Scientist: The target is YabA, a replication initiation control protein from Streptococcus mutans: MDKKDLFDVFDGFSQNLMETLAEAEALKKQVQDLVEQNASLRLENDKLRDRLSHFSQMEESDPSSKAISSRKENLENIYEDGFHICTFFYGQRRENNEDCAFCMELLYRE

The starting binder is an antibody Fv: VH: QVQLVQSGAEVKKPGASVKVSCKGSGYNFKYHYMHWVRQAPGQRLEWIGEIGYVGDIARYNQKFKGRVTLTVDISASTAYMELSSLRSEDTAVYYCARLKSKDNSFDIWGQGTLVTVSS VL: DVVMTQSPLSLPVTPGEPASISCRSSQSLVHSKRGNYLNWYLQKPGQSPQLLIYGASNRASGVPDRFSGSGSGTDFTLKISRVEAEDVGVYYCMQSRRLPYTFGQGTKVEIK

Here is the predicted structure of the unmutated complex.
């Protein structure tokens, strides 16, 4: 195998890596877009549930409170898996599993 | 390793402005709020405000309303505090501090910047 | 604003003896899921503050076990089981439950 054949193999491998990276970046952007849409819908749902909670003072149960608690548990699971849940970095993996103040604010705001 | 390094001491006249910088290193600067706290001679520590990843996430102590502006340059990992219309009672050491969000505590502090306001 | 009140403001101690510092807040510092947002800092002479205790009772990394925090709600205590020479400085409690964050007056601990 001459020197040119070896470099052609490496060039092919390098191109495959670049194509894979491009696909990963495209998927990441799609995930970011969906995450932002999900965050917006969740905020709207929270507003609607708050209004329903006001009316539910006539009812003895509060299913909106349980649904909100379940959603926070799902977000906590995503965060514990090493991903951002905040609007700035949603869907990105947290570098070195470092905590993110904006994620924590979302999880524990009262 | 993780550290906050502030700009040097400043001497100002009443009515002037001062801008203090705080450069963070050894951590993901963009994941955190930067807080500012001051200490006048012989006085308790006093919280000034916080600034986050995007400039619209700045919150201020109402005591300083209209005189303090917090900004951040993420690409430089640097936060800035500007205090305008300086008075002699603004003479203090100004600290930047990182809030560790999991513990809600200031785990890393800058070395402090002495600002002296005198005629 | 949440008012933080420390006592005593001055605490001369003999090395090897215990010390106790009280901090009281005008409002509860309890978070429903996170516990108490009460922190203790030590500012040694000529230095920046350093974190000792977070969450009322948790020692920060590298803090000796002679430091302990206790309390809940509005009443909190920092204890040093045996004071050493390097413990001199001003101790501050701080609440981080509500903006603006507020500090106590400070307790100056010094060797007799």
């Amino acid at each position: 195998m001459d020197k040119k054949d070896l470099f052609d193999v490496f060039d092919g491998f390098s191109q495959n890596l670049m194509e894979t990276l491009a696909e990963a970046e495209a998927l990441k952007k799609q995930v970011q877009d969906l995450v932002e849409q999900n965050a917006s819908l969740r905020l709207e749902n929270d507003k609607l549930r708050d209004r329903l909670s006001h009316f539910s003072q006539m009812e003895e149960s509060d299913p909106s409170s349980k649904a909100i608690s379940s959603r926070k548990e799902n977000l906590e699971n995503i965060y514990e898996d090493g991903f951002h849940i905040c609007t700035f970095f949603y869907g990105q993996r947290r570098e070195n599993n470092e905590d993110c103040a904006f994620c924590m604010e979302l999880l524990y705001r009262e | 390793q993780v550290q906050l390094v502030q700009s040097g001491a400043e001497v100002k006249k009443p009515g002037a402005s001062v801008k203090v910088s705080c450069k963070g290193s050894g951590y993901n600067f963009k994941y955190h709020y930067m807080h500012w706290v001051r200490q006048a001679p012989g006085q308790r520590l006093e919280w000034i405000g916080e600034i986050g990843y995007v400039g619209d996430i700045a919150r201020y102590n109402q005591k300083f309303k209209g005189r303090v502006t917090l900004t951040v340059d993420i690409s430089a990992s640097t936060a800035y505090m500007e205090l305008s219309s300086l008075r002699s009672e603004d003479t203090a050491v100004y600290y930047c501090a990182r809030l560790k969000s999991k513990d809600n505590s200031f785990d890393i502090w800058g070395q402090g910047t002495l600002v002296t306001v005198s005629s | 604003d949440v008012v933080m009140t420390q006592s005593p403001l001055s605490l001369p101690v003999t090395p090897g003896e215990p010390a106790s510092i009280s901090c009281r807040s005008s409002q509860s510092l309890v978070h429903s899921k996170r516990g108490n947002y009460l922190n203790w800092y030590l500012q040694k002479p000529g230095q920046s503050p350093q974190l000792l205790i977070y969450g009322a009772s948790n020692r920060a990394s590298g803090v000796p076990d002679r430091f302990s925090g206790s309390g809940s709600g509005t009443d909190f205590t920092l204890k040093i089981s045996r004071v050493e020479a390097e413990d001199v400085g001003v101790y501050y409690c701080m609440q981080s439950r509500r903006l603006p964050y507020t500090f106590g007056q400070g307790t100056k601990v010094e060797i007799k």

Where do they meet?

Colleague: The heavy chain, HC, covers YabA's Phe88, Phe89, Ala101, Phe102 and Met104, along with the acidic Glu98 and Glu105. The light chain, LC, meets YabA's Tyr108 and Glu110. Numbering is sequential along each chain, not an antibody scheme. All structures and binding effects here are model predictions, so experiments might disagree.

Scientist: In the opening round, what happens to binding with threonine in place of HC Asn28, valine in place of HC Ile57 and glycine in place of HC Lys102?

Colleague: Predicted binding gets weaker. Threonine keeps the hydrogen bonds to YabA Glu98 but loses the packing. Valine still reaches YabA Phe88 but not Phe102, and glycine gives up lysine's contact with YabA Asp99 while only grazing Met104. Smaller side chains probably cover less surface, though the blame can't be divided here. The start remains our reference, the best design so far.

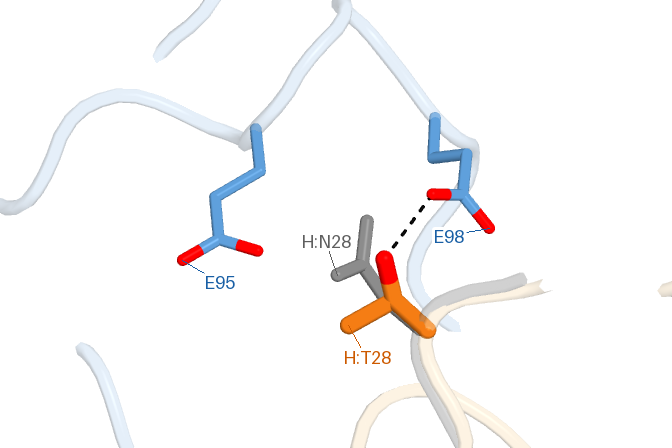
Threonine in place of HC Asn28 near YabA Glu95 and Glu98, with the old side chain gray, the new one orange and target residues blue. These views use one predicted model apiece and draw its polar contacts as dashes; only those that persist from model to model count as bonds in the text.

Scientist: How does tyrosine in place of LC His31 compare with the reference in affinity?

Colleague: It is predicted to fall short. Both rings, in CDR-L1, hydrogen-bond to the backbone of YabA Tyr108 and touch Glu110, but tyrosine loses the packing against Tyr108. HC Ile57 also leaves YabA Phe88 and Phe102, and HC Arg59 loses its salt bridge to YabA Glu105. The larger ring may shift the whole pose.

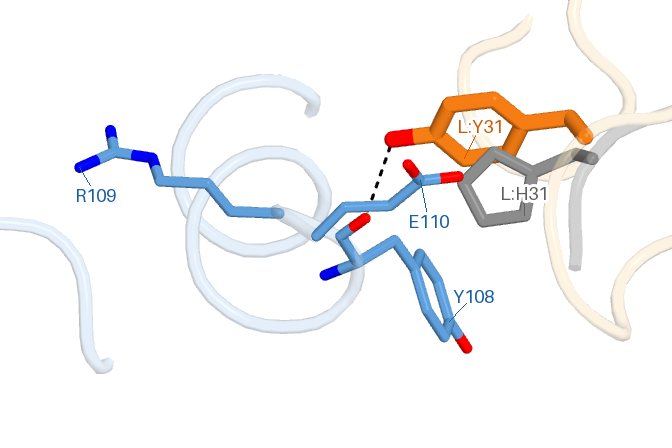
Tyrosine in place of LC His31 beside YabA Tyr108, Arg109 and Glu110, with the old binder laid onto the new pose.

Scientist: Does it bind more tightly with tyrosine in place of HC His32, leucine in place of HC Met34 and alanine in place of HC Gly52?

Colleague: Yes, predicted binding is tighter, and this becomes the reference. The CDR-H1 tyrosine keeps histidine's hydrogen bond to YabA Glu98 and adds packing there. In CDR-H2, alanine rests against YabA Phe102, which glycine hardly reaches, although HC Ile57 loses that ring. Neither methionine nor leucine steadily touches the target. Better filling of the interface is a plausible cause, but no mutation is isolated.

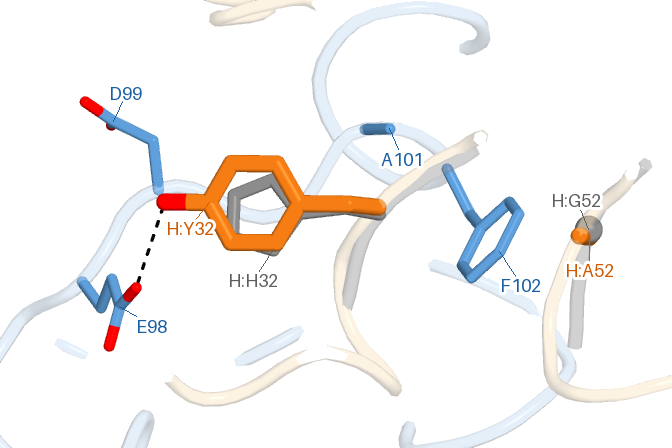
Tyrosine in place of HC His32 and alanine in place of HC Gly52, with YabA Glu98, Asp99, Ala101 and Phe102.

Scientist: Give a verdict on leucine in place of HC Asn104, glutamate in place of HC Ser105 and phenylalanine in place of LC Tyr101: tighter, looser or the same?

Colleague: About the same, as modelled, so the reference stays. None of these CDR-H3 and CDR-L3 positions holds a lasting target contact before or after. HC Tyr31 picks up YabA Arg94, while HC Tyr32 and LC His31 lose some packing, changes that may offset each other.

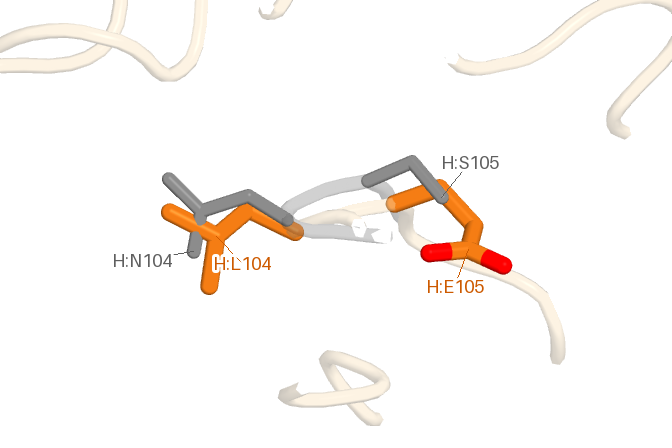
Leucine in place of HC Asn104 and glutamate in place of HC Ser105.

Scientist: What happens if we go with glycine in place of HC Asn28 and tryptophan in place of both HC Val54 and HC Gly55?

Colleague: Computed binding gets far weaker, and no reliable pose emerges. In the reference, the valine nestles against YabA Phe88, Phe89 and Phe102, while the other two positions only brush the target. Adjacent tryptophans might crowd that patch or distort CDR-H2, but that is conjecture.

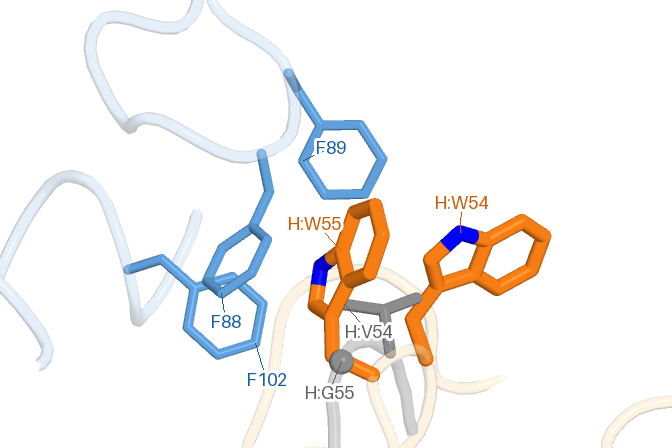
Tryptophans in place of HC Val54 and HC Gly55 near YabA Phe88, Phe89 and Phe102, with the old binder laid onto the new pose.

Scientist: How does the variant compare that has isoleucine in place of HC Val54, phenylalanine in place of HC Lys102 and isoleucine in place of LC Arg34?

Colleague: Its predicted affinity falls far short. The original residues touch YabA's phenylalanine patch, its Asp99 and Met104, and its Tyr108, respectively. The replacements are more hydrophobic and remove two positive charges facing an acidic site, which could matter, but the new pose is too uncertain to show a cause.

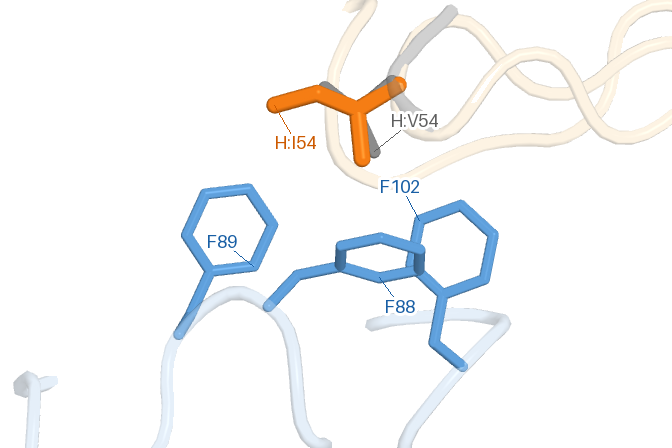
Isoleucine in place of HC Val54, with YabA Phe88, Phe89 and Phe102.

Scientist: Does glycine in place of HC Lys102, on its own, tighten binding?

Colleague: No, binding is expected to be weaker. This CDR-H3 position again loses YabA Asp99 and nearly loses Met104, although HC Ser101 gains a hydrogen bond to the backbone of YabA Ala101. Lysine's long carbon chain and charged tip probably suit a methionine beside an aspartate, and glycine may also loosen the loop.

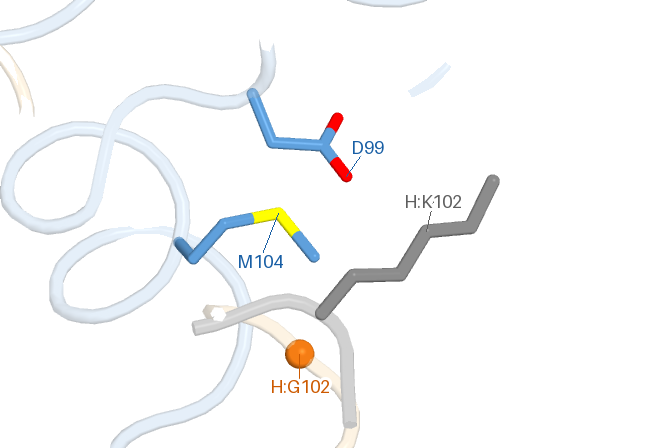
Glycine in place of HC Lys102, with YabA Asp99 and Met104.

Scientist: Tighter, looser or the same with leucine in place of HC Asn104, leucine in place of LC Tyr37 and phenylalanine in place of LC Tyr101?

Colleague: Tighter, by prediction, and all three enter the reference. The contacts don't explain it: none of these positions steadily touches YabA before or after, and salt bridges to its Glu76 and Glu105 disappear. Compared with round four, this both adds LC Leu37 and keeps HC Ser105, so neither difference alone earns the credit.

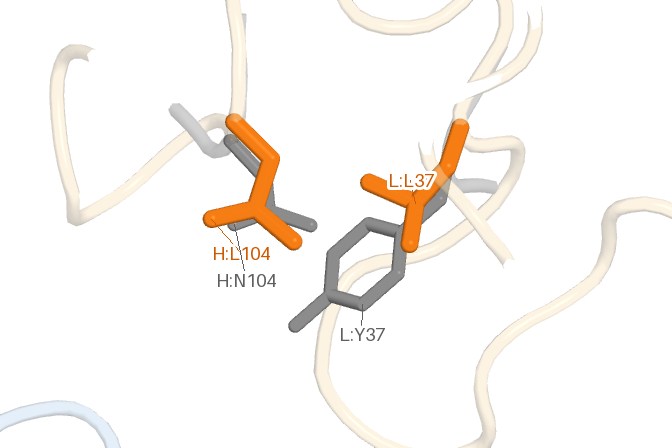
Leucines in place of HC Asn104 and LC Tyr37.

Scientist: What happens with arginine in place of HC Tyr31, lysine in place of HC Ser101 and threonine in place of LC Arg34?

Colleague: Modelled binding gets much weaker, with no trustworthy pose. The reference's tyrosine lies against YabA His84, Phe89, Glu98 and Cys100, and hydrogen-bonds to His84 and the Glu95 and Ala101 backbones. The serine fits against YabA Ala101 and Met104, and the LC arginine against YabA Tyr108. Losing such a well-connected ring is a likely cause, though the other mutations may contribute.

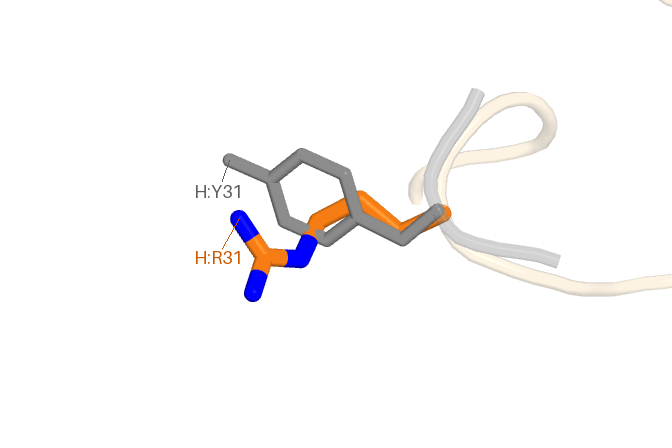
Arginine in place of HC Tyr31, with the old binder laid onto the new pose.

Scientist: How does leucine in place of LC Arg97 measure up to the reference?

Colleague: It falls short in predicted affinity. This CDR-L3 arginine forms a salt bridge with YabA Glu110, whereas leucine finds no stable contact. The charge pair appears to be useful.

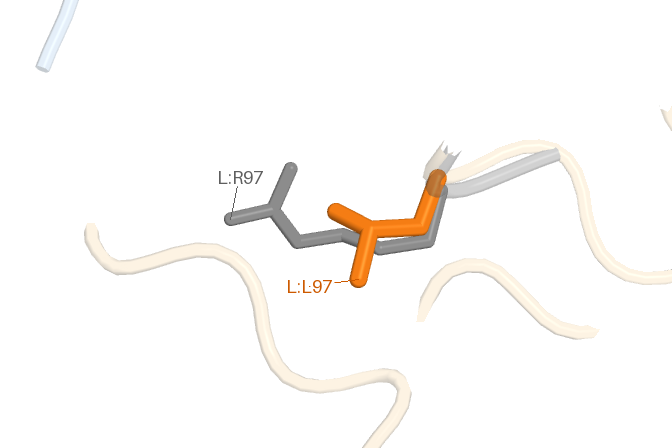
Leucine in place of LC Arg97, with the old binder laid onto the new pose.

Scientist: Is binding tighter with only isoleucine in place of LC Arg34?

Colleague: No, predicted binding is essentially unchanged, so arginine stays. Both side chains lean on YabA Tyr108, suggesting that packing matters more than charge here. HC Arg59 and HC Lys102 gain salt bridges to YabA Glu105 and Asp99 without net benefit. This mutation alone therefore seems unlikely to explain round six.

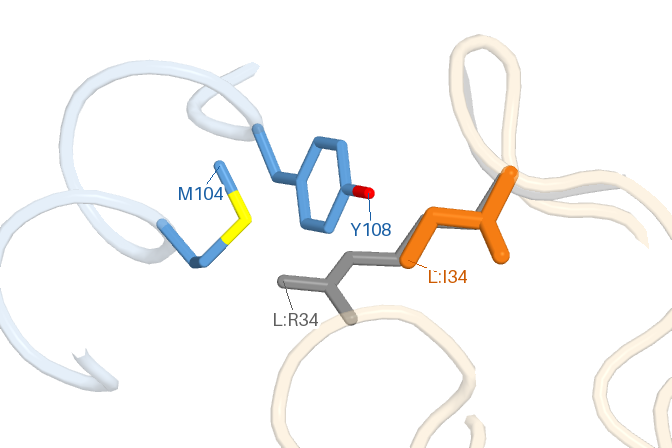
Isoleucine in place of LC Arg34, with YabA Met104 and Tyr108.

Scientist: Your verdict on isoleucine in place of HC Phe29?

Colleague: Slightly tighter, as computed, and it joins the reference. Neither residue holds on to the target. Neighbouring HC Asn28 gains packing against YabA Glu95, while LC His31 loses its hydrogen bond to YabA Tyr108. A small adjustment of CDR-H1 may be responsible.

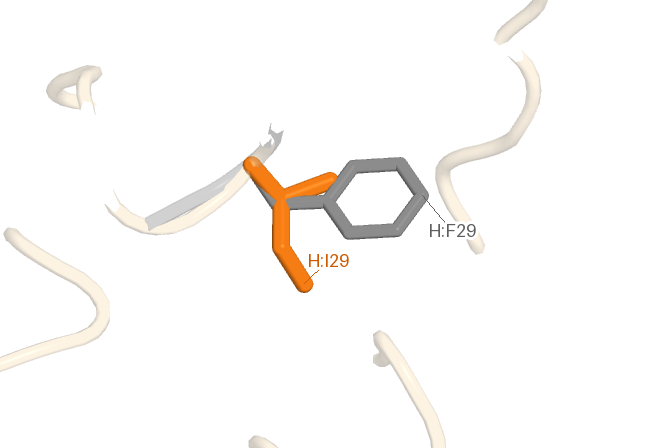
Isoleucine in place of HC Phe29.

Scientist: What happens to binding with tyrosine in place of HC Val54?

Colleague: It gets slightly weaker in the prediction, so valine stays. Tyrosine touches the same YabA Phe88, Phe89 and Phe102, so its extra bulk and hydroxyl seem to add nothing there. Small contact gains at LC His31 and LC Ser32 leave the decline unexplained.

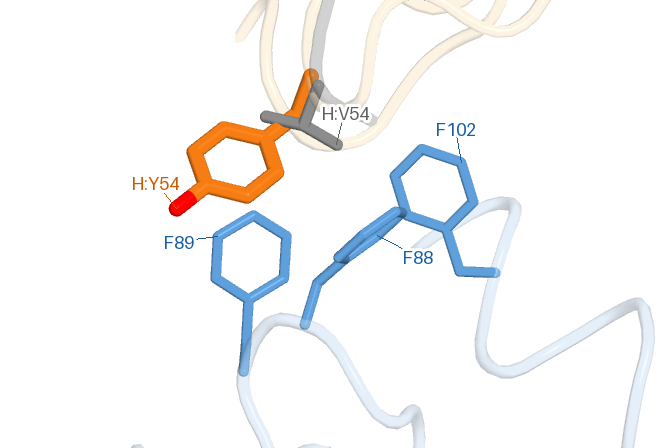
Tyrosine in place of HC Val54, with YabA Phe88, Phe89 and Phe102.

Scientist: How does serine in place of HC Asp56 compare with the reference?

Colleague: Its modelled affinity falls slightly short, so aspartate stays. Neither residue has a steady target contact. Despite some LC gains, HC Val54 loses YabA Phe102 and HC Asn28 loses YabA Glu95. The aspartate may help shape CDR-H2.

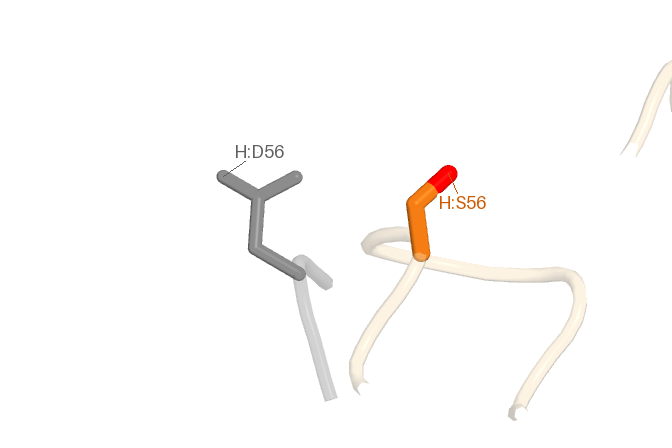
Serine in place of HC Asp56.

Scientist: Which design is best overall?

Colleague: The one from round twelve, carrying HC Ile29, Tyr32, Leu34, Ala52 and Leu104, plus LC Leu37 and Phe101. It is predicted to bind far better than the start, with moderate confidence in the interface. Its sequence is: VH: QVQLVQSGAEVKKPGASVKVSCKGSGYNIKYYYLHWVRQAPGQRLEWIGEIAYVGDIARYNQKFKGRVTLTVDISASTAYMELSSLRSEDTAVYYCARLKSKDLSFDIWGQGTLVTVSS VL: DVVMTQSPLSLPVTPGEPASISCRSSQSLVHSKRGNLLNWYLQKPGQSPQLLIYGASNRASGVPDRFSGSGSGTDFTLKISRVEAEDVGVYYCMQSRRLPFTFGQGTKVEIK

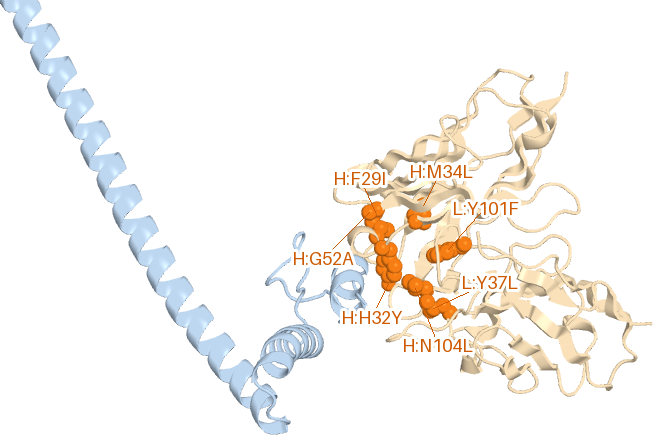
The final complex, with YabA pale blue, the binder pale orange and side chains that differ from the start as orange spheres.

Scientist: So what does YabA want from a binder?

Colleague: The predictions favor HC tyrosines that both pack and hydrogen-bond: Tyr31 at YabA His84, Tyr32 at YabA Glu98 and Tyr33 at YabA Glu105. Against the target's phenylalanines they favor aliphatic side chains, namely HC Ala52, Val54 and Ile57. They also favor the long HC Lys102 beside YabA Met104 and the positive LC Arg97 opposite YabA Glu110. At YabA Tyr108, LC position 31 does better with histidine than tyrosine, while LC position 34 accepts arginine or isoleucine.

They argue against trimming HC Lys102, removing the charge of LC Arg97, and combinations that load CDR-H2 with bulk or replace HC Tyr31. Positions that don't touch YabA deserve attention too, since mutations there can move predicted binding either way.